User: The target is a MmcQ/YjbR family DNA-binding protein from Alphaproteobacteria.

Target sequence: MATLDDLRRLSLALPGAHEVTYKGAPWFNVGRKTFALVWNDRAVLKLDRAHQDLLFEIRPDVFQPCKVATVHWSYVDLAALEDAELETLVREAWTQIVPKKVSRAAG

Starting antibody Fv, numbered sequentially along each chain: VH: QVQLVQSGAEVKKPGASVKVSCKAFGYTFTSYIIHWVRQAPGQGLEWVGWINPRNGYPRYAQKFQGRVTMTRDTSISTAYMELSRLRSDDTAVYYCARSSLVRPMAFDSWGQGTMVTVSS VL: DIQMTQSPSSVSASVGDRVTIACQASQYISNYLNWYQQRPGKAPQLLIYKASTLESGVPSRFSGSGSGTDFTLTINSLQPEDFATYYCQQLYKLPFTFGGGTKLEIK

Here is the predicted structure of the unmutated complex.
Amino acid sequence: MATLDDLRRLSLALPGAHEVTYKGAPWFNVGRKTFALVWNDRAVLKLDRAHQDLLFEIRPDVFQPCKVATVHWSYVDLAALEDAELETLVREAWTQIVPKKVSRAAG
Amino acid sequence: QVQLVQSGAEVKKPGASVKVSCKAFGYTFTSYIIHWVRQAPGQGLEWVGWINPRNGYPRYAQKFQGRVTMTRDTSISTAYMELSRLRSDDTAVYYCARSSLVRPMAFDSWGQGTMVTVSS
Amino acid sequence: DIQMTQSPSSVSASVGDRVTIACQASQYISNYLNWYQQRPGKAPQLLIYKASTLESGVPSRFSGSGSGTDFTLTINSLQPEDFATYYCQQLYKLPFTFGGGTKLEIK
């Protein structure tokens, strides 16, 4: 079962990742771009849109649309995930916001 | 060791129904989607649908809507596909395959296949 | 539905050859493309997912490239065990559709 501490650990292990505090919650950034965050005690990831649409179809109890301003995110129920599953999703979120050269090298 | 084991070959007449089983071993059954894919003799692969074994909700390709039912029994880690009103062009090997609920874009383990023959 | 077109439908090659198989989607699919190997009488086996990522245990002589609509599977230094049929599959939108297959025969 994954936790918020797991989210922090996995996010900060990625190249260029750092944590900022915004309105009392951790946000995980590369530069000024955010790929993962905690909002209202819920985990939120920036996944590829086609991937999000499939996940909302497959696991609507785990993955739900998150509407923050004009940015499309996914809420993620961490307690429903294994550590390896969360690691996969966090890495994908990171690839969404890093330069293509960096994400291609990281795989 | 991850393994999907399917039920044995079936011979059916047109108009009948067939129910194929797929039993999962070596992993948490409710953490993976079960897909059904068929292959007519000498032909390519065709996706039939999936079932999310955690909530029991299926999705079917439009072509099979109304004739296919996918179910599961989590107590025995088994998924089922039932195809009704069989026609001769339903003759195929039916495969089950799994994909991660979080990365559904990789069918990383496949059952051995179940031959279903529909002949008059 | 997204149509997947593979070419060639068959190819004859010798052990040690470099073989290239093409797959074209009827519409944009990003990199949501898998390659499978199917040996006679066996279930398909995943070779490559996300267009270019080798599945665990797949020999490095296999490689995938492409994005958008045009994709390529390459086999460097063909081995006798590579005699099989190869399928591409898009996983961008339901229903998940396969290419028609490419049968690789040894001369």

All structures and binding effects here are computed predictions that experiments would have to confirm.

What happens with heavy-chain N52G / light-chain Y32P?

Reply: The variant is far inferior by the score, so the starting design remains the incumbent. Heavy-chain Asn52 hydrogen-bonds to the backbone of target Ile58, while light-chain Tyr32 hydrogen-bonds to target Asp48 and lies against Ala50 and His51. Glycine and proline lack those side-chain groups, but the variant cannot be placed reliably, so its contacts are unknown.

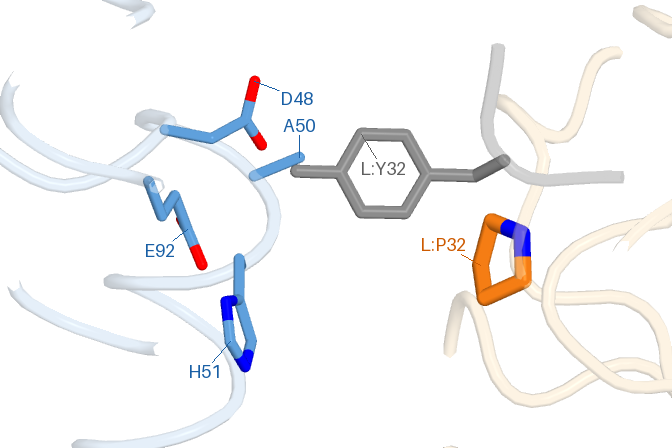
Light-chain Y32P, with the old side chain gray, the new one orange, and target Asp48, Ala50, His51 and Glu92 blue. Dashes in these pictures mark polar contacts in a single prediction; the description keeps to bonds found in a majority of the models.

User: What about heavy-chain N52I/N55F?

Reply: By the score, this pair is inferior. Both CDR-H2 positions turn hydrophobic, removing the Asn52 amide and an Asn55 that only grazes target Ile58. Losing the hydrogen bond is a plausible cost, though no dependable pose confirms it.

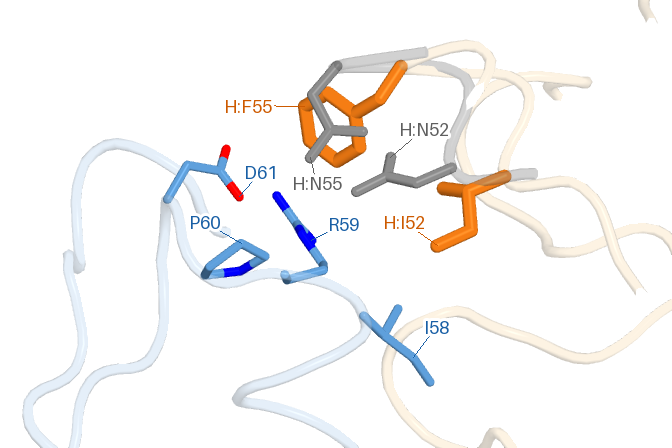
Heavy-chain N52I/N55F near target Ile58, Arg59, Pro60 and Asp61.

User: And heavy-chain R54Y/L101H?

Reply: It is inferior to the incumbent. Heavy-chain Arg54 and Leu101 both rest against target Arg59, the arginine bringing like charges together. The variant's placement is uncertain, and neither change can be blamed alone.

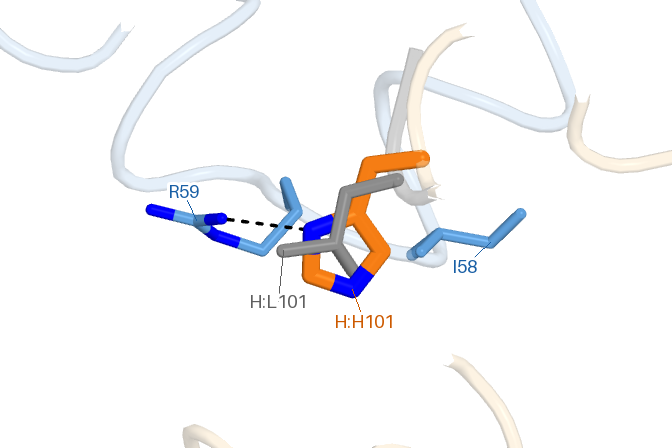
Heavy-chain L101H beside target Ile58 and Arg59.

User: How does heavy-chain N52S fare?

Reply: Serine is inferior by the score. It only brushes target Ile58, and the hydrogen bond to that backbone disappears. Although polar, serine is probably too short to stand in for asparagine.

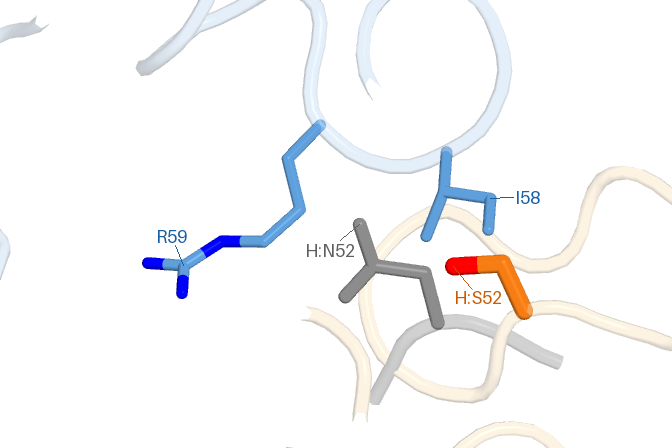
Heavy-chain N52S beside target Ile58 and Arg59.

User: What comes of heavy-chain S31E / light-chain F96L?

Reply: The score rates it inferior. In the incumbent, heavy-chain Ser31 skims target Glu85, and light-chain Phe96 packs against target Leu54. Repulsion between glutamates or reduced hydrophobic packing could be responsible, but there is no trustworthy pose to check.

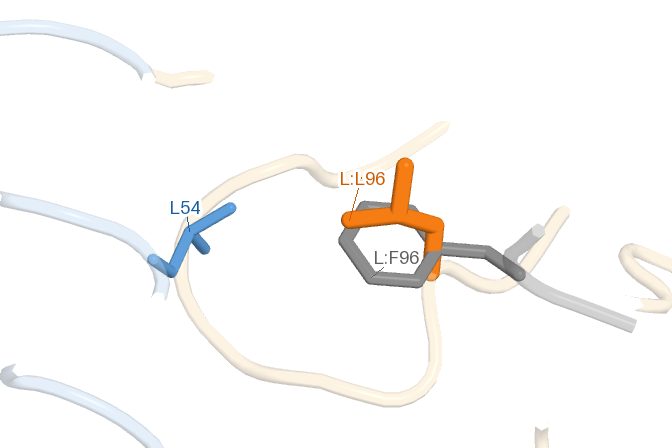
Light-chain F96L with target Leu54.

User: What does heavy-chain I33T/R59Q do?

Reply: This step is inferior by the score. Heavy-chain Ile33 covers target Ile58, and heavy-chain Arg59 forms a salt bridge with target Glu57. Threonine is less hydrophobic and glutamine is uncharged, so both interactions may suffer, though the new arrangement is unresolved.

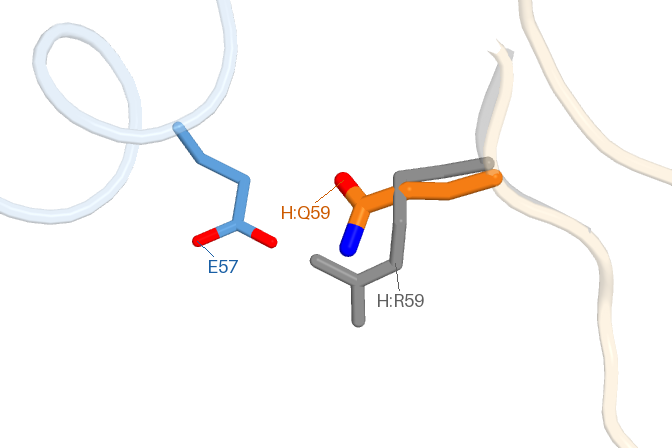
Heavy-chain R59Q near target Glu57, with the variant laid onto the earlier design's pose.

User: What about light-chain L94W?

Reply: It is superior by the score and becomes the incumbent. In CDR-L3, Leu94 hardly reaches target Glu57, whereas tryptophan packs against it and forms a hydrogen bond. The indole offers a broad surface and an NH donor, which likely suits this glutamate.

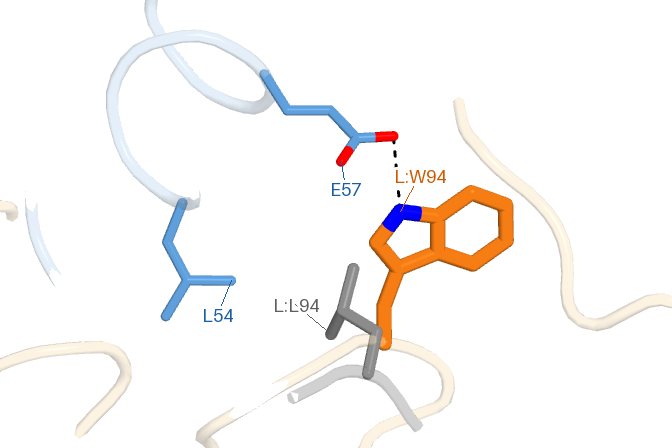
Light-chain L94W with target Leu54 and Glu57.

User: And heavy-chain P104Y?

Reply: Tyrosine is superior by the score and is carried forward. Pro104 in CDR-H3 has no persistent contact, while Tyr104 lies against target His51, Thr88 and Glu92. The large ring appears to reach helical surface that proline leaves uncovered.

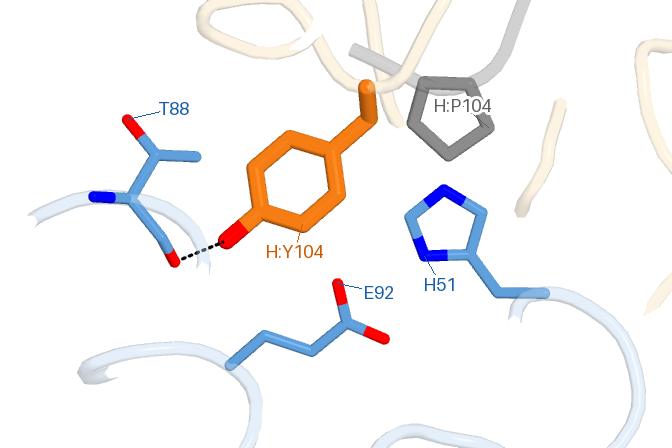
Heavy-chain P104Y with target His51, Thr88 and Glu92.

User: How does heavy-chain I33V/R54Y compare?

Reply: The pair is superior, giving a new incumbent. Val33 keeps isoleucine's packing against target Ile58 and Arg59. Tyr54 still touches target Asp61, giving up arginine's salt bridges to Asp61 and Asp77 but also its like-charge approach to target Arg59. These contacts do not clearly explain the gain, and neither change is isolated.

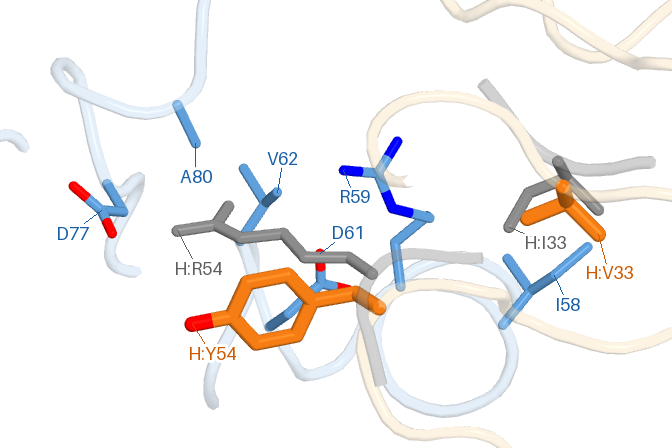
Heavy-chain I33V/R54Y near target Ile58, Arg59, Asp61 and Asp77.

User: What happens with heavy-chain V102A?

Reply: The score is about level, so valine stays. Alanine retains the contact with target Ala84 and trades packing against Glu85 for a backbone hydrogen bond to Thr88. Meanwhile, heavy-chain Tyr104 loses target His51 and picks up Glu92, a contact that comes and goes between models. The exchanges seem to cancel.

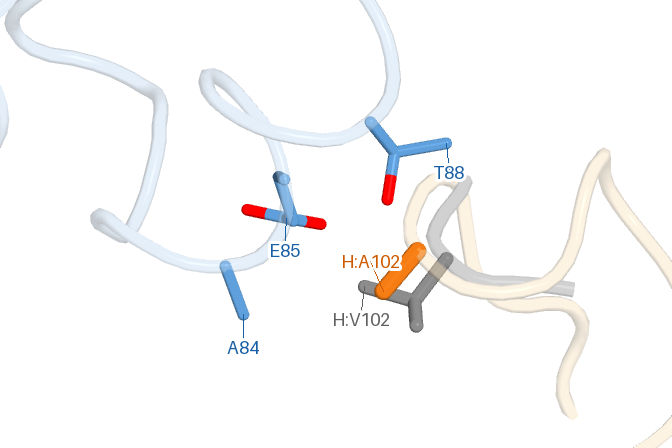
Heavy-chain V102A with target Ala84, Glu85 and Thr88.

User: And heavy-chain Y32H/M105L?

Reply: By the score this is superior, and both changes join the incumbent. His32 lightly touches target Arg59 and Glu85, where tyrosine has no lasting contact. Met105 packs against target Leu55 and Ile58, whereas Leu105 meets Leu54 and Leu55. Branched leucine may fit that hydrophobic patch better, but either change could supply the gain. Heavy-chain Tyr104 also regains target Glu92.

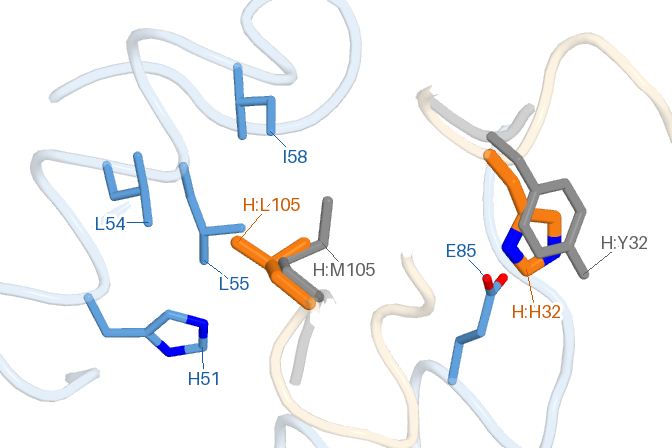
Heavy-chain Y32H/M105L near target Leu54, Leu55, Ile58 and Glu85.

User: What about heavy-chain L101F / light-chain Y92N?

Reply: That combination is inferior and is dropped. Phe101 keeps leucine's contacts with target Phe63 and Glu85 and adds Leu81. Light-chain Tyr92 sits against target Ala50, while asparagine only grazes Ala50 and Leu54. The lost aromatic packing may matter, or phenylalanine may crowd its site.

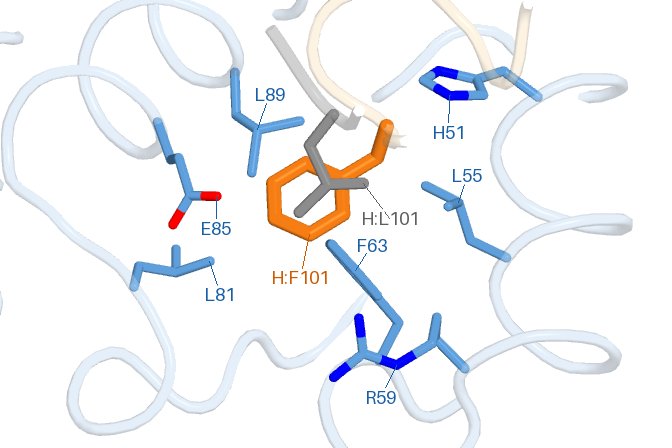
Heavy-chain L101F among target residues including Phe63, Leu81 and Glu85.

User: How does heavy-chain Y104A / light-chain F96Y do?

Reply: It comes out far inferior by the score. Ala104 loses the contacts with target His51, Thr88 and Glu92, while light-chain Tyr96 still meets target Leu54. Neighbours shift too: heavy-chain Leu101 and Val102 leave target Glu85 and Ala84 for His51, Thr88 and Leu89, and light-chain Tyr32 stops packing against target Asp48. The missing Tyr104 ring is a likely cause, although the added hydroxyl could contribute.

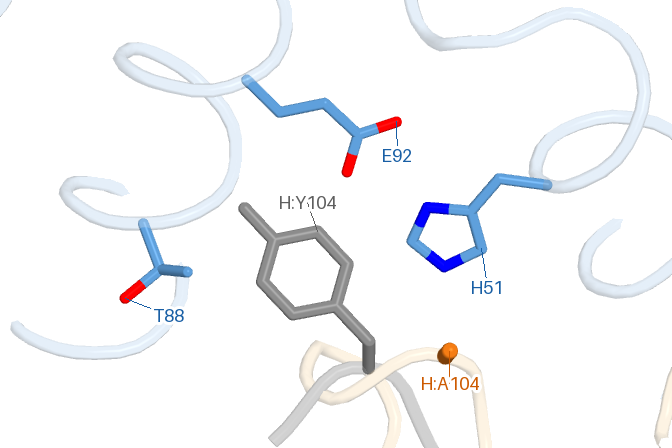
Heavy-chain Y104A with target His51, Thr88 and Glu92.

User: What comes of heavy-chain N52D/N55Y?

Reply: This variant is inferior by a wide margin. In the incumbent, Asn52 hydrogen-bonds to both the target's Ile58 backbone and its Asp61. Aspartate lacks the amide donor and puts negative charge beside Asp61, which probably hurts. Tyr55 packs against target Pro60 and Asp61, where Asn55 merely brushes Pro60, but its separate effect is unknown.

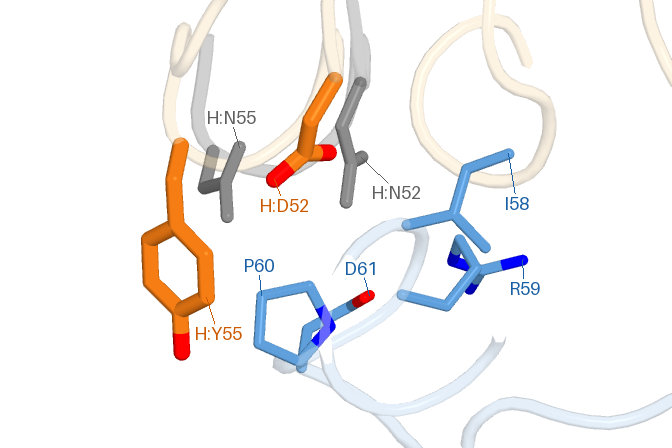
Heavy-chain N52D/N55Y near target Ile58, Pro60 and Asp61.

User: And heavy-chain W50I / light-chain Y92F?

Reply: The score marks it far inferior. Trp50 spans target Glu57 and Ile58, while isoleucine reaches only Ile58. Light-chain Phe92 loses target Ala50 and scarcely meets Leu54. Heavy-chain Leu101 and Val102 again shift toward target His51, Thr88 and Leu89, and heavy-chain Tyr104 loses Thr88. The disturbance seems to spread across the interface, and either change could start it.

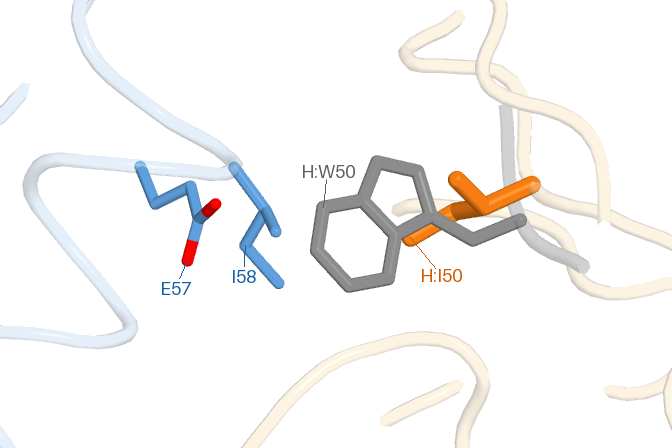
Heavy-chain W50I with target Glu57 and Ile58.

User: What does heavy-chain T30E/Y54R do?

Reply: It roughly ties with the incumbent, which is retained. Glu30, like threonine, only skims target Arg59. Arg54 restores the salt bridges to target Asp61 and Asp77, along with the like-charge approach to Arg59. Attraction and repulsion may balance, so tyrosine has no clear advantage over arginine here.

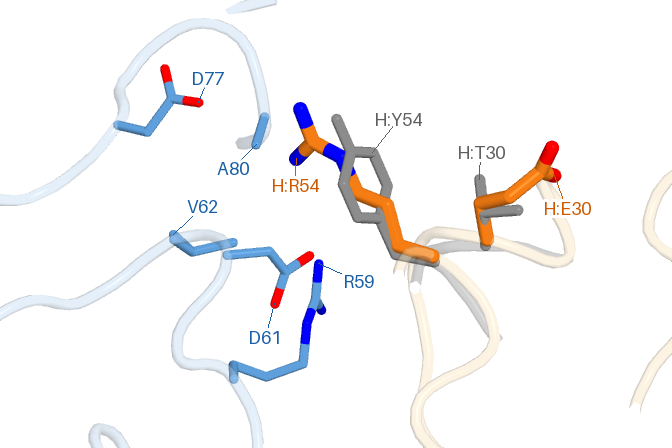
Heavy-chain T30E/Y54R near target Arg59, Asp61 and Asp77.

User: What about heavy-chain V102Y / light-chain Y92S?

Reply: The result is inferior by the score. Despite its size, Tyr102 keeps target Ala84 but loses Glu85. Light-chain Ser92 gives up target Ala50 for a faint touch on Leu54. Reduced packing at either site could account for it.

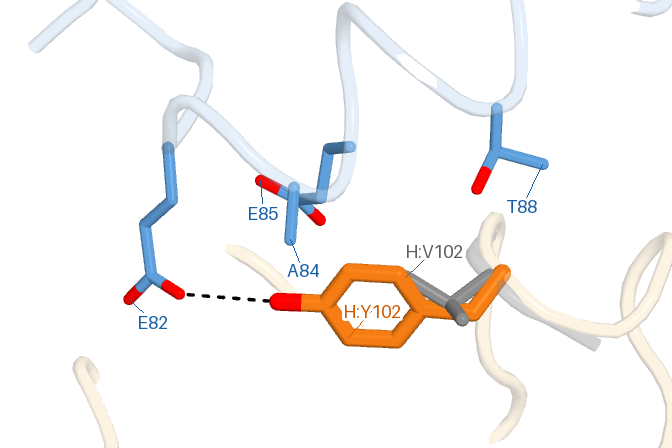
Heavy-chain V102Y with target Glu82, Ala84, Glu85 and Thr88.

User: And heavy-chain H32Y/Y54D?

Reply: It is inferior to the incumbent. Tyr32 loses histidine's light contacts with target Arg59 and Glu85. Asp54 still touches target Asp61 but now sets two carboxylates together, a plausible penalty that this pair does not isolate.

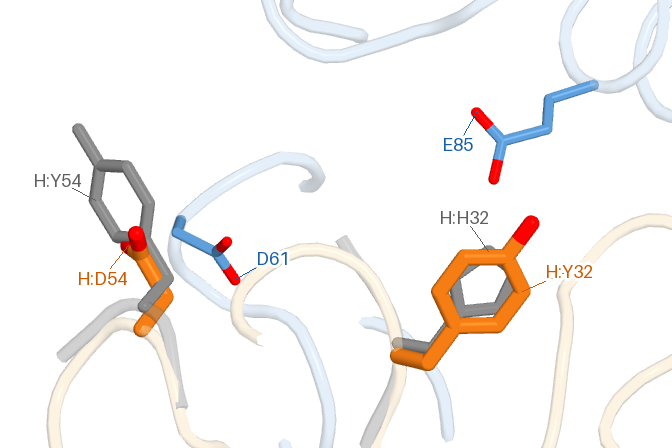
Heavy-chain H32Y/Y54D near target Asp61 and Glu85.

User: Which design is best overall?

Reply: The incumbent, with heavy-chain Y32H/I33V/R54Y/P104Y/M105L and light-chain L94W, is far superior to the start by the score, and its interface is modelled with confidence.

Its sequence: VH: QVQLVQSGAEVKKPGASVKVSCKAFGYTFTSHVIHWVRQAPGQGLEWVGWINPYNGYPRYAQKFQGRVTMTRDTSISTAYMELSRLRSDDTAVYYCARSSLVRYLAFDSWGQGTMVTVSS VL: DIQMTQSPSSVSASVGDRVTIACQASQYISNYLNWYQQRPGKAPQLLIYKASTLESGVPSRFSGSGSGTDFTLTINSLQPEDFATYYCQQLYKWPFTFGGGTKLEIK

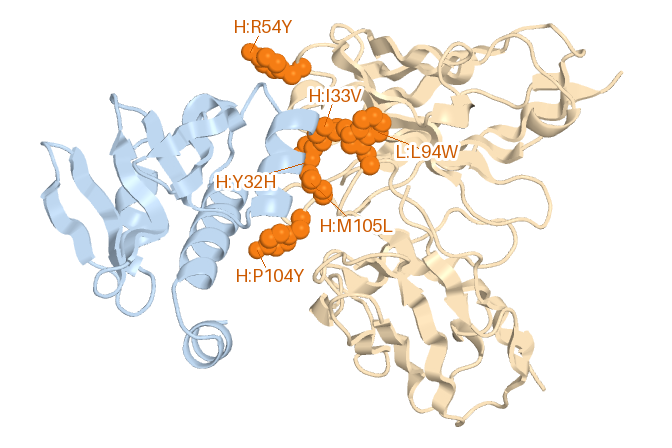
The whole final complex, with the target pale blue, the binder pale orange and the side chains that differ from the start as orange spheres.

User: What does this target want from a binder?

Reply: The predictions favor hydrophobic cover for target Leu54, Leu55 and Ile58, supplied by heavy-chain Val33, Trp50 and Leu105 and light-chain Phe96. Nearby, the aliphatic heavy-chain Leu101 and Val102 meet target Phe63, Ala84 and Glu85, with alanine tolerated at 102.

Single changes give the clearest preferences: a large aromatic at heavy-chain 104, tryptophan at light-chain 94 against target Glu57, and asparagine at heavy-chain 52 for the backbone of target Ile58. Paired changes suggest keeping the salt bridge from heavy-chain Arg59 to target Glu57, and the light-chain tyrosines at 32 and 92 against target Asp48 and Ala50. Heavy-chain 54 appears to accept tyrosine or arginine.

For predicted binding, avoid acidic side chains at heavy-chain 52 and 54 beside target Asp61, and avoid trimming the aromatic residues that already lie against the target.